# Nanobody design against an SCP2 sterol-binding domain

An arginine set among methionines, leucines and phenylalanines is the most distinctive residue of this largely helical site. The target is an SCP2 sterol-binding domain-containing protein from a Deltaproteobacteria bacterium, and the binder is a nanobody of 126 residues. All structures and binding effects described here were computed, and none was measured.

Target sequence: MVTTFQPTTASAAVEGLPQVFDPAAAAGVEAVILFDLSGREPGQWTVVLHDGTCRVMHGRTMEPTVTLVMDSDVWLAIARGEKSGRDAFMNGEYQVNGDLMFMMRFGKIFPVS

Starting nanobody: QVQLVESGGGSVQAGGSLRLSCAASGNTLSDYDVGWFRQAPGKEREGVAALFGGGVITYYADSVKGRFTVSLDNAKNTVYLQMNSLKPEDTALYYCAAWDPSGSALFLSAGDEIYWGQGTQVTVSA

Predicted structure:
Amino acid sequence: MVTTFQPTTASAAVEGLPQVFDPAAAAGVEAVILFDLSGREPGQWTVVLHDGTCRVMHGRTMEPTVTLVMDSDVWLAIARGEKSGRDAFMNGEYQVNGDLMFMMRFGKIFPVS
Amino acid sequence: QVQLVESGGGSVQAGGSLRLSCAASGNTLSDYDVGWFRQAPGKEREGVAALFGGGVITYYADSVKGRFTVSLDNAKNTVYLQMNSLKPEDTALYYCAAWDPSGSALFLSAGDEIYWGQGTQVTVSA
């Protein structure tokens, strides 16, 4: 089955992560990911990976293990596959605070395309 | 396909130093992001240090900052982890890893492979 993850807003892109979550790829992963978005859709979302599950909450609800600080348009473009997340990071288009090595697994945990 | 072989592990007293080596064959490591992971008994594998883009960005876990140094010798196709001021909590099986950065919408896509070495044991006595 081809899963097309094509959110039209940055908030939908964060809130939709459970739809593409792969529990097998997240085996043994415990993480609290804070999305700290600015720009057109400012806001914070907390994504919790625990025991093979994924939950998304609005706001900063837990102490993050990793924080993504980025413009909401950058996040949306990455989520839609229109911008390489790695290239954007290497070019300084967003910041990762905390466990950067977790981001190595992000794409396997959330296989959006 | 890249093949990775770690060496340099062993036993050392707290405060000591070790240098781990990871020799690569098959492909040139400068084309990959490369790094070191470790797994202590009863714990999950964790990232320790990495070089992204041939060293454009260098990452260290907070627990090892200032004590560990990762480096790449392109001529020898070898990545190193210099570990100084070792502590008992550094005891773990250390793995070298390499991953192809191309094509990822985020850091890695579902289809990308991470190439792992066999691991080398580091034991630090109190």

Numbering is sequential along each chain rather than by an antibody scheme. In the starting model, binder D33 formed a salt bridge with that arginine, target R86. CDR2 lay against target F89, M90, L100, M101 and M104, while CDR3 combined hydrophobic packing with backbone hydrogen bonds. Each round changed the current lead and was compared with it.

## Round 1: Y59H+S104Y

Y59H+S104Y made no real difference to predicted binding and was not kept. In CDR2, the smaller histidine held tyrosine's contact with target L100 but lost M101. In CDR3, binder Y104 only grazed target S84, finding little use for its ring.

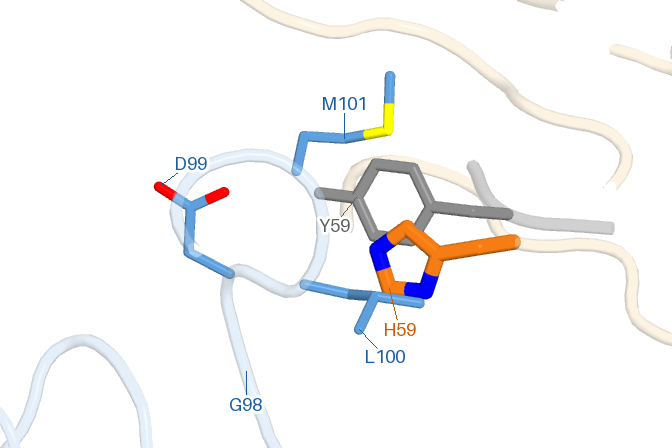
Y59H near target G98, D99, L100 and M101, with the old side chain gray, the new one orange and target residues blue. Each close-up shows one of several predicted models, with close polar atoms joined by dashes; a bond that most other predictions lack is treated as absent in the text.

## Round 2: D33G+L106I

D33G+L106I was strongly disfavored by the calculation. No reliable pose emerged, so the new contacts were unknown. Glycine removed the CDR1 carboxylate that had paired with target R86, and isoleucine altered a CDR3 residue that had rested on target I78 and F106. This round alone could not separate the two.

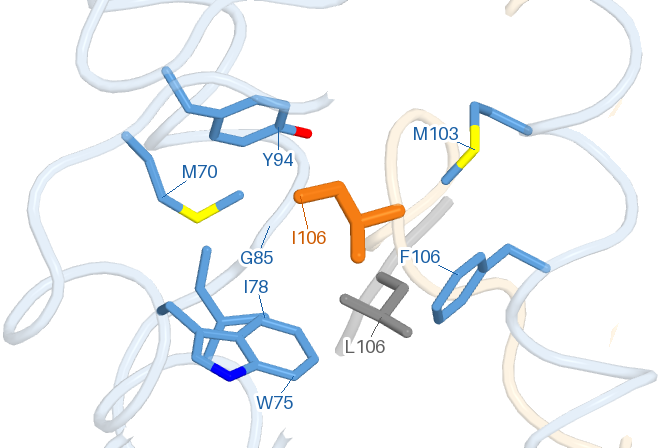
L106I with target M70, W75, I78, G85, Y94, M103 and F106.

## Round 3: F107G

F107G left predicted binding about level, and the current lead stayed. The CDR3 ring had lain against target R86, F89, L100, M103 and M104, whereas glycine made only glancing contacts. Compensation may have come from binder F37, which reached target L100 and M104, and binder L108, which gained a backbone hydrogen bond with target M103.

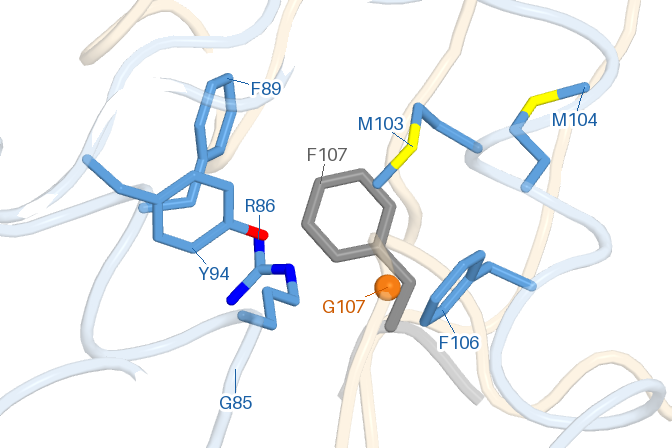
F107G with target G85, R86, F89, Y94, M103, M104 and F106.

## Round 4: G111N

The calculation was indifferent to G111N, which was set aside. This CDR3 glycine had brushed target K108, and asparagine merely brushed S113 instead, suggesting a peripheral position.

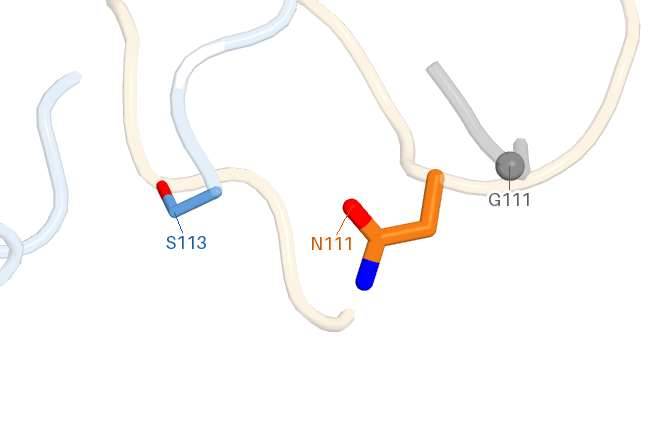
G111N beside target S113.

## Round 5: G53L

G53L was predicted to bind far worse and gave no trustworthy pose. The CDR2 glycine had sat in light contact with target R86 and M90. Leucine may have been too bulky there, or the loop may have needed a backbone shape that glycine adopts easily.

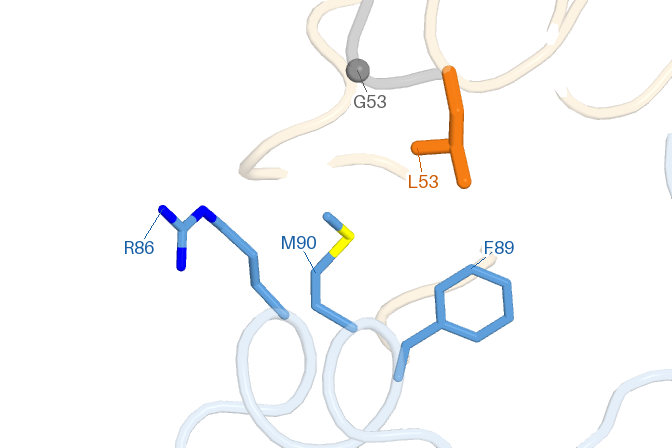
G53L with target R86, F89 and M90.

## Round 6: S109L

With S109L, the modelled interface held steady, and the change was not adopted. The CDR3 serine had skimmed target G107, K108 and S113. Leucine settled against target M104, as did binder F37, but the extra hydrophobic contact brought no evident benefit.

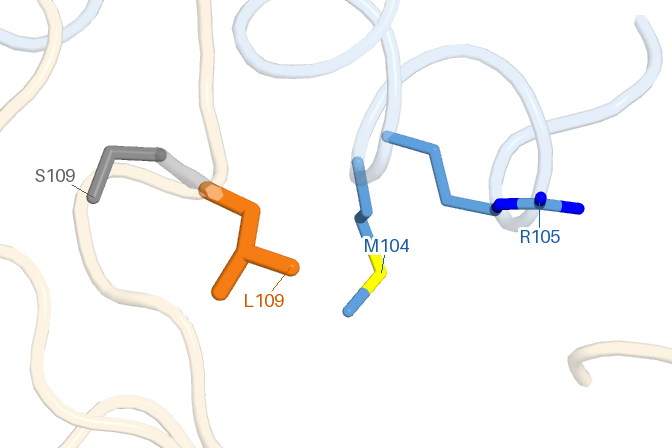
S109L near target M104 and R105, with the old binder laid onto the new pose.

## Round 7: F107W

F107W was neutral in the calculation and was left behind. Tryptophan kept phenylalanine's packing partners and added a hydrogen bond to target Y94. With glycine also tolerated, side-chain size at binder position 107 seemed to matter little in this pose.

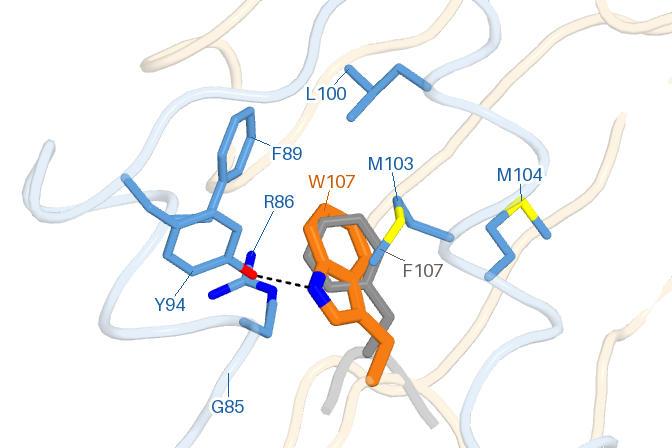
F107W with target G85, R86, F89, Y94, L100, M103 and M104.

## Round 8: L108I

Predicted binding was essentially unchanged by L108I, so leucine remained. This CDR3 residue gave up its packing on target M104 and its backbone hydrogen bond with target G107, which isoleucine only grazed. Binder F37 picked up M104, perhaps offsetting the loss.

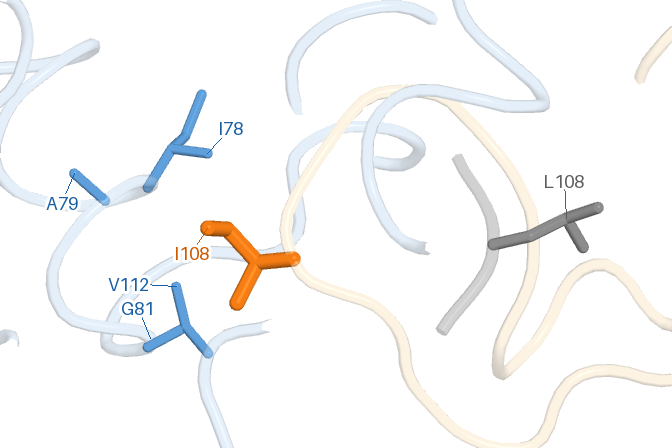
L108I near target I78, A79, G81 and V112, with the old binder laid onto the new pose.

## Round 9: G53P

The modelled interface deteriorated with G53P. Proline touched target R86 and M90 as lightly as glycine had, but nearby binder V56 lost its contact with M90. Both proline and leucine add bulk and restrict the backbone, so CDR2 probably depended on glycine's small size or flexibility.

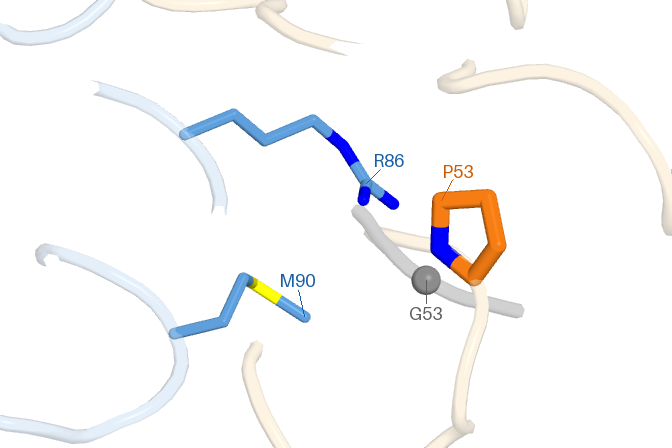
G53P with target R86 and M90.

## Round 10: L106I+S109H

L106I+S109H was predicted to bind about as well as the current lead and was not retained. Isoleucine preserved the packing on target I78 and F106 but lost the backbone hydrogen bond with R86, while histidine leaned on target K108. Tolerance of L106I here pointed to D33G as the likelier cause of the result in round 2.

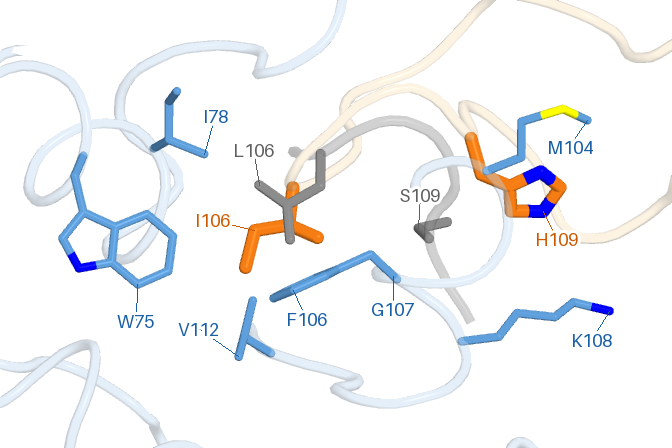
L106I+S109H with target W75, I78, M104, F106, G107, K108 and V112.

## Round 11: I57R

I57R was favored by the calculation and became the current lead. Like isoleucine, the CDR2 arginine lay against target F89 and M90. Its long aliphatic stem can cover hydrophobic surface while its charged tip stays solvated.

Elsewhere, binder F37 gained target L100 and M104, binder F107 gained a backbone hydrogen bond with target R86, and binder F52 lost L100. The benefit may therefore have involved a wider resettling of the interface.

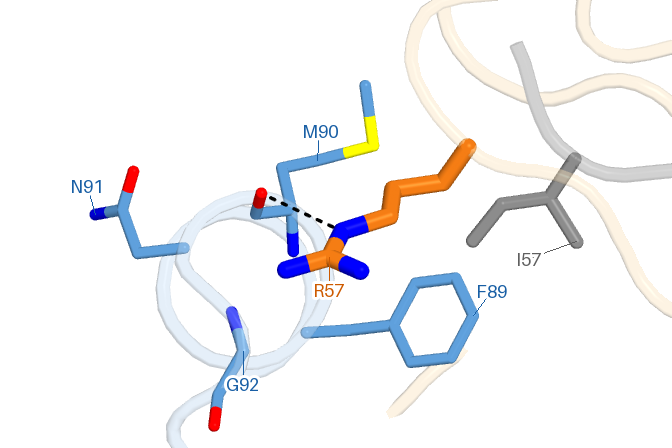
I57R with target F89, M90, N91 and G92.

## Round 12: S109L+D112L

S109L+D112L was predicted to bind worse. In the current lead, binder S109 hydrogen-bonded to the backbone of target G107, and leucine traded that for packing on M104. Binder L112 made a backbone hydrogen bond to target K108 but lacked aspartate's complementary charge. Binder A110 also lost its packing and backbone bond with M104. This stretch of CDR3 seemed to suit polar residues, though neither change was tested alone on this lead.

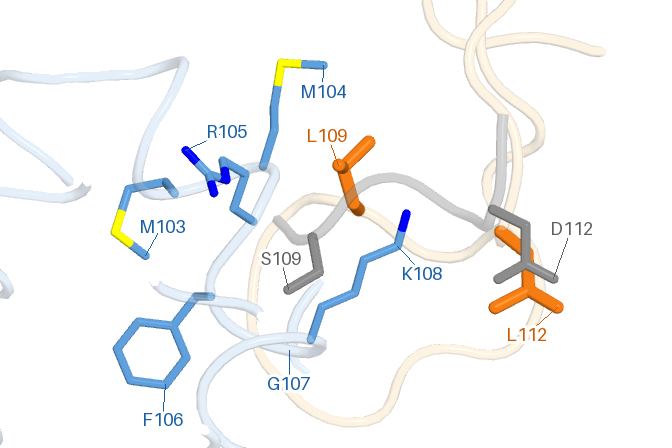
S109L+D112L with target M103, M104, R105, F106, G107 and K108.

## Round 13: R57P+I114M

Under R57P+I114M, the modelled interface deteriorated sharply. Proline still met target F89 and M90, and methionine in CDR3 still met target M104, but binder V56 came off M90, as it had with G53P. Proline may have distorted CDR2, although the small contact difference did not explain so large a drop, and I114M could have contributed.

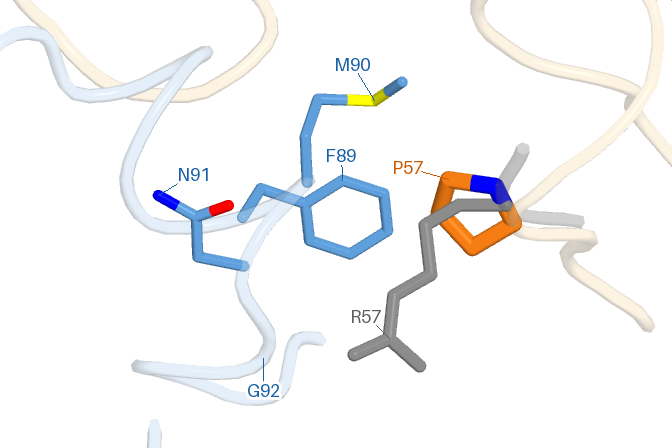
R57P with target F89, M90, N91 and G92.

## Round 14: S102D

S102D was predicted to bind better and was carried forward alongside I57R. Neither serine nor aspartate at this CDR3 position touched the target consistently, and binder A105 lost its backbone hydrogen bond with target G85. The contacts did not explain the gain, which may have come from loop shape or longer-range electrostatics.

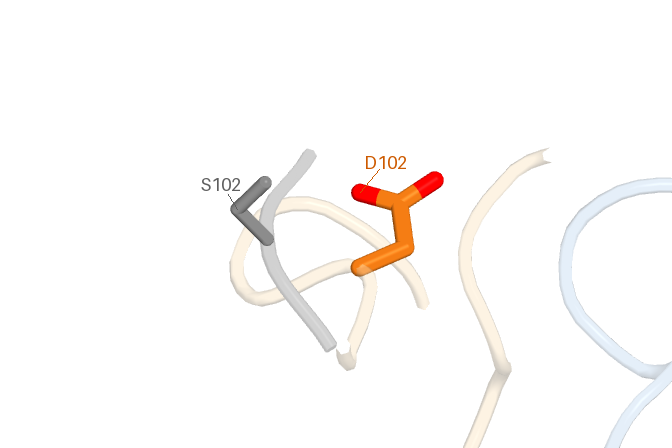
S102D, with no target residue close enough to be drawn.

## Round 15: R57G+F107Y

The calculation disfavored R57G+F107Y. By now binder R57 hydrogen-bonded to the backbone of target F89, and binder F107 occupied a pocket formed by target F35, L68, M70, W75, Y94, M103 and F106. Glycine lost the bond and most of the contact with F89 and M90, while tyrosine only skimmed target G85, R86 and Y94. Its hydroxyl may have suited the nonpolar pocket poorly, but either change could have been responsible.

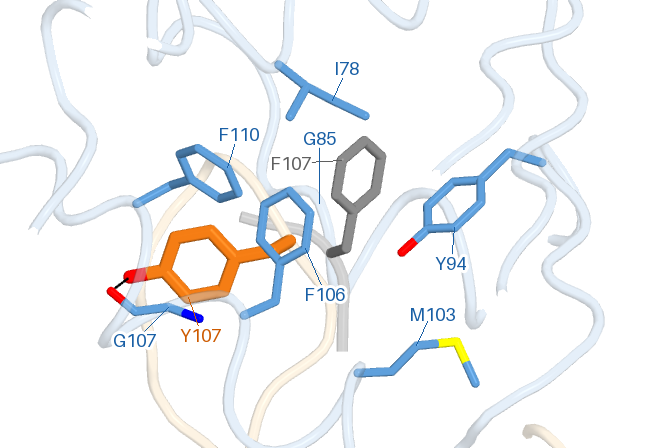
F107Y with target I78, G85, Y94, M103, F106, G107 and F110.

## Round 16: R57K+P101A

R57K+P101A was neither favored nor disfavored by the calculation, and the current lead stood. Lysine kept the packing on target F89 and M90 without the backbone hydrogen bond, and alanine in CDR3 touched target R86 as proline had. A long, positively charged side chain at binder position 57 appeared to matter more than that bond.

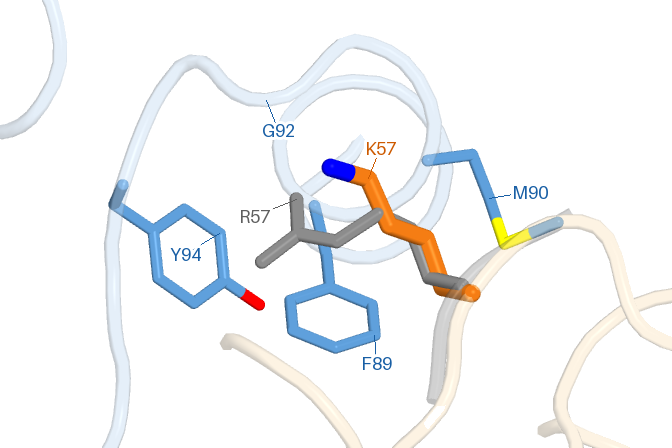
R57K with target F89, M90, G92 and Y94.

## Round 17: G103R+F107L

The modelled interface improved with G103R+F107L, and both changes were kept. Binder L107 remained in the pocket against target F35, L68, W75, Y94 and F106, though it lost M70, M103 and the backbone bond with R86. Binder R103, replacing a glycine that had grazed target S84, brought a like charge near target R86, normally a penalty.

Binder L106 gained target A79, and binder L108 and S109 gained hydrogen bonds with target Y94 and M104, respectively. The smaller leucine may have let CDR3 seat better, but neither change was isolated.

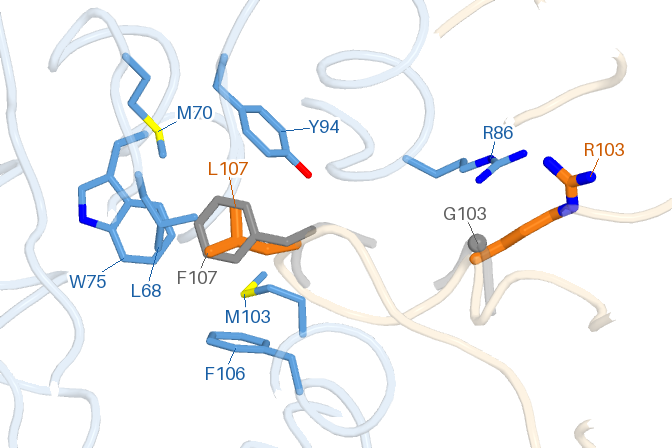
G103R+F107L with target L68, M70, W75, R86, Y94, M103 and F106.

## The final design

The best design overall carried I57R+S102D+G103R+F107L. It was predicted to bind far better than the starting nanobody, with a confidently modelled interface.

Final nanobody: QVQLVESGGGSVQAGGSLRLSCAASGNTLSDYDVGWFRQAPGKEREGVAALFGGGVRTYYADSVKGRFTVSLDNAKNTVYLQMNSLKPEDTALYYCAAWDPDRSALLLSAGDEIYWGQGTQVTVSA

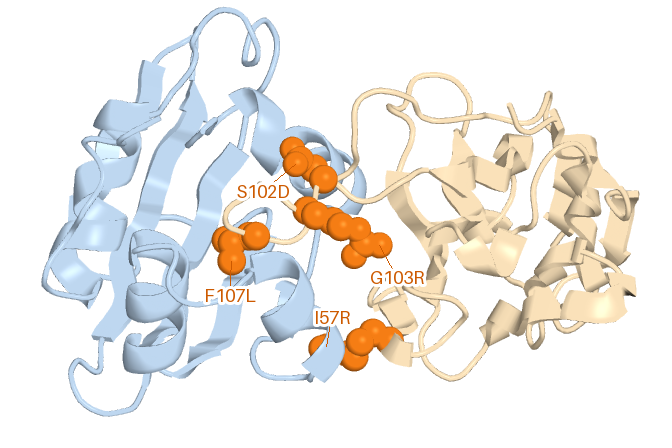
The whole final complex, with the target pale blue, the binder pale orange and side chains that differ from the start as orange spheres.

## What this target wants

The predictions favored nonpolar CDR3 side chains reaching into the target, with binder L107 in the pocket around target W75 and Y94, and binder L106 against target I78 and F106. Binder F37, W99, I114 and W116 covered the patch around target M101 and M104, while binder F52 and V56 lay on target M90. Position 57 did best with a long basic residue over target F89 and M90.

Polar contacts completed the final model: binder D33 paired with target R86, binder D112 paired with target K108, and binder S109 bonded to the target backbone. Aspartate was favored at binder position 102 despite making no steady contact.

The calculations argued against leucine or proline in place of binder G53. Less certainly, because these changes came in pairs, they argued against removing D33, putting proline or glycine at 57, placing tyrosine in the pocket at 107, or making both 109 and 112 hydrophobic.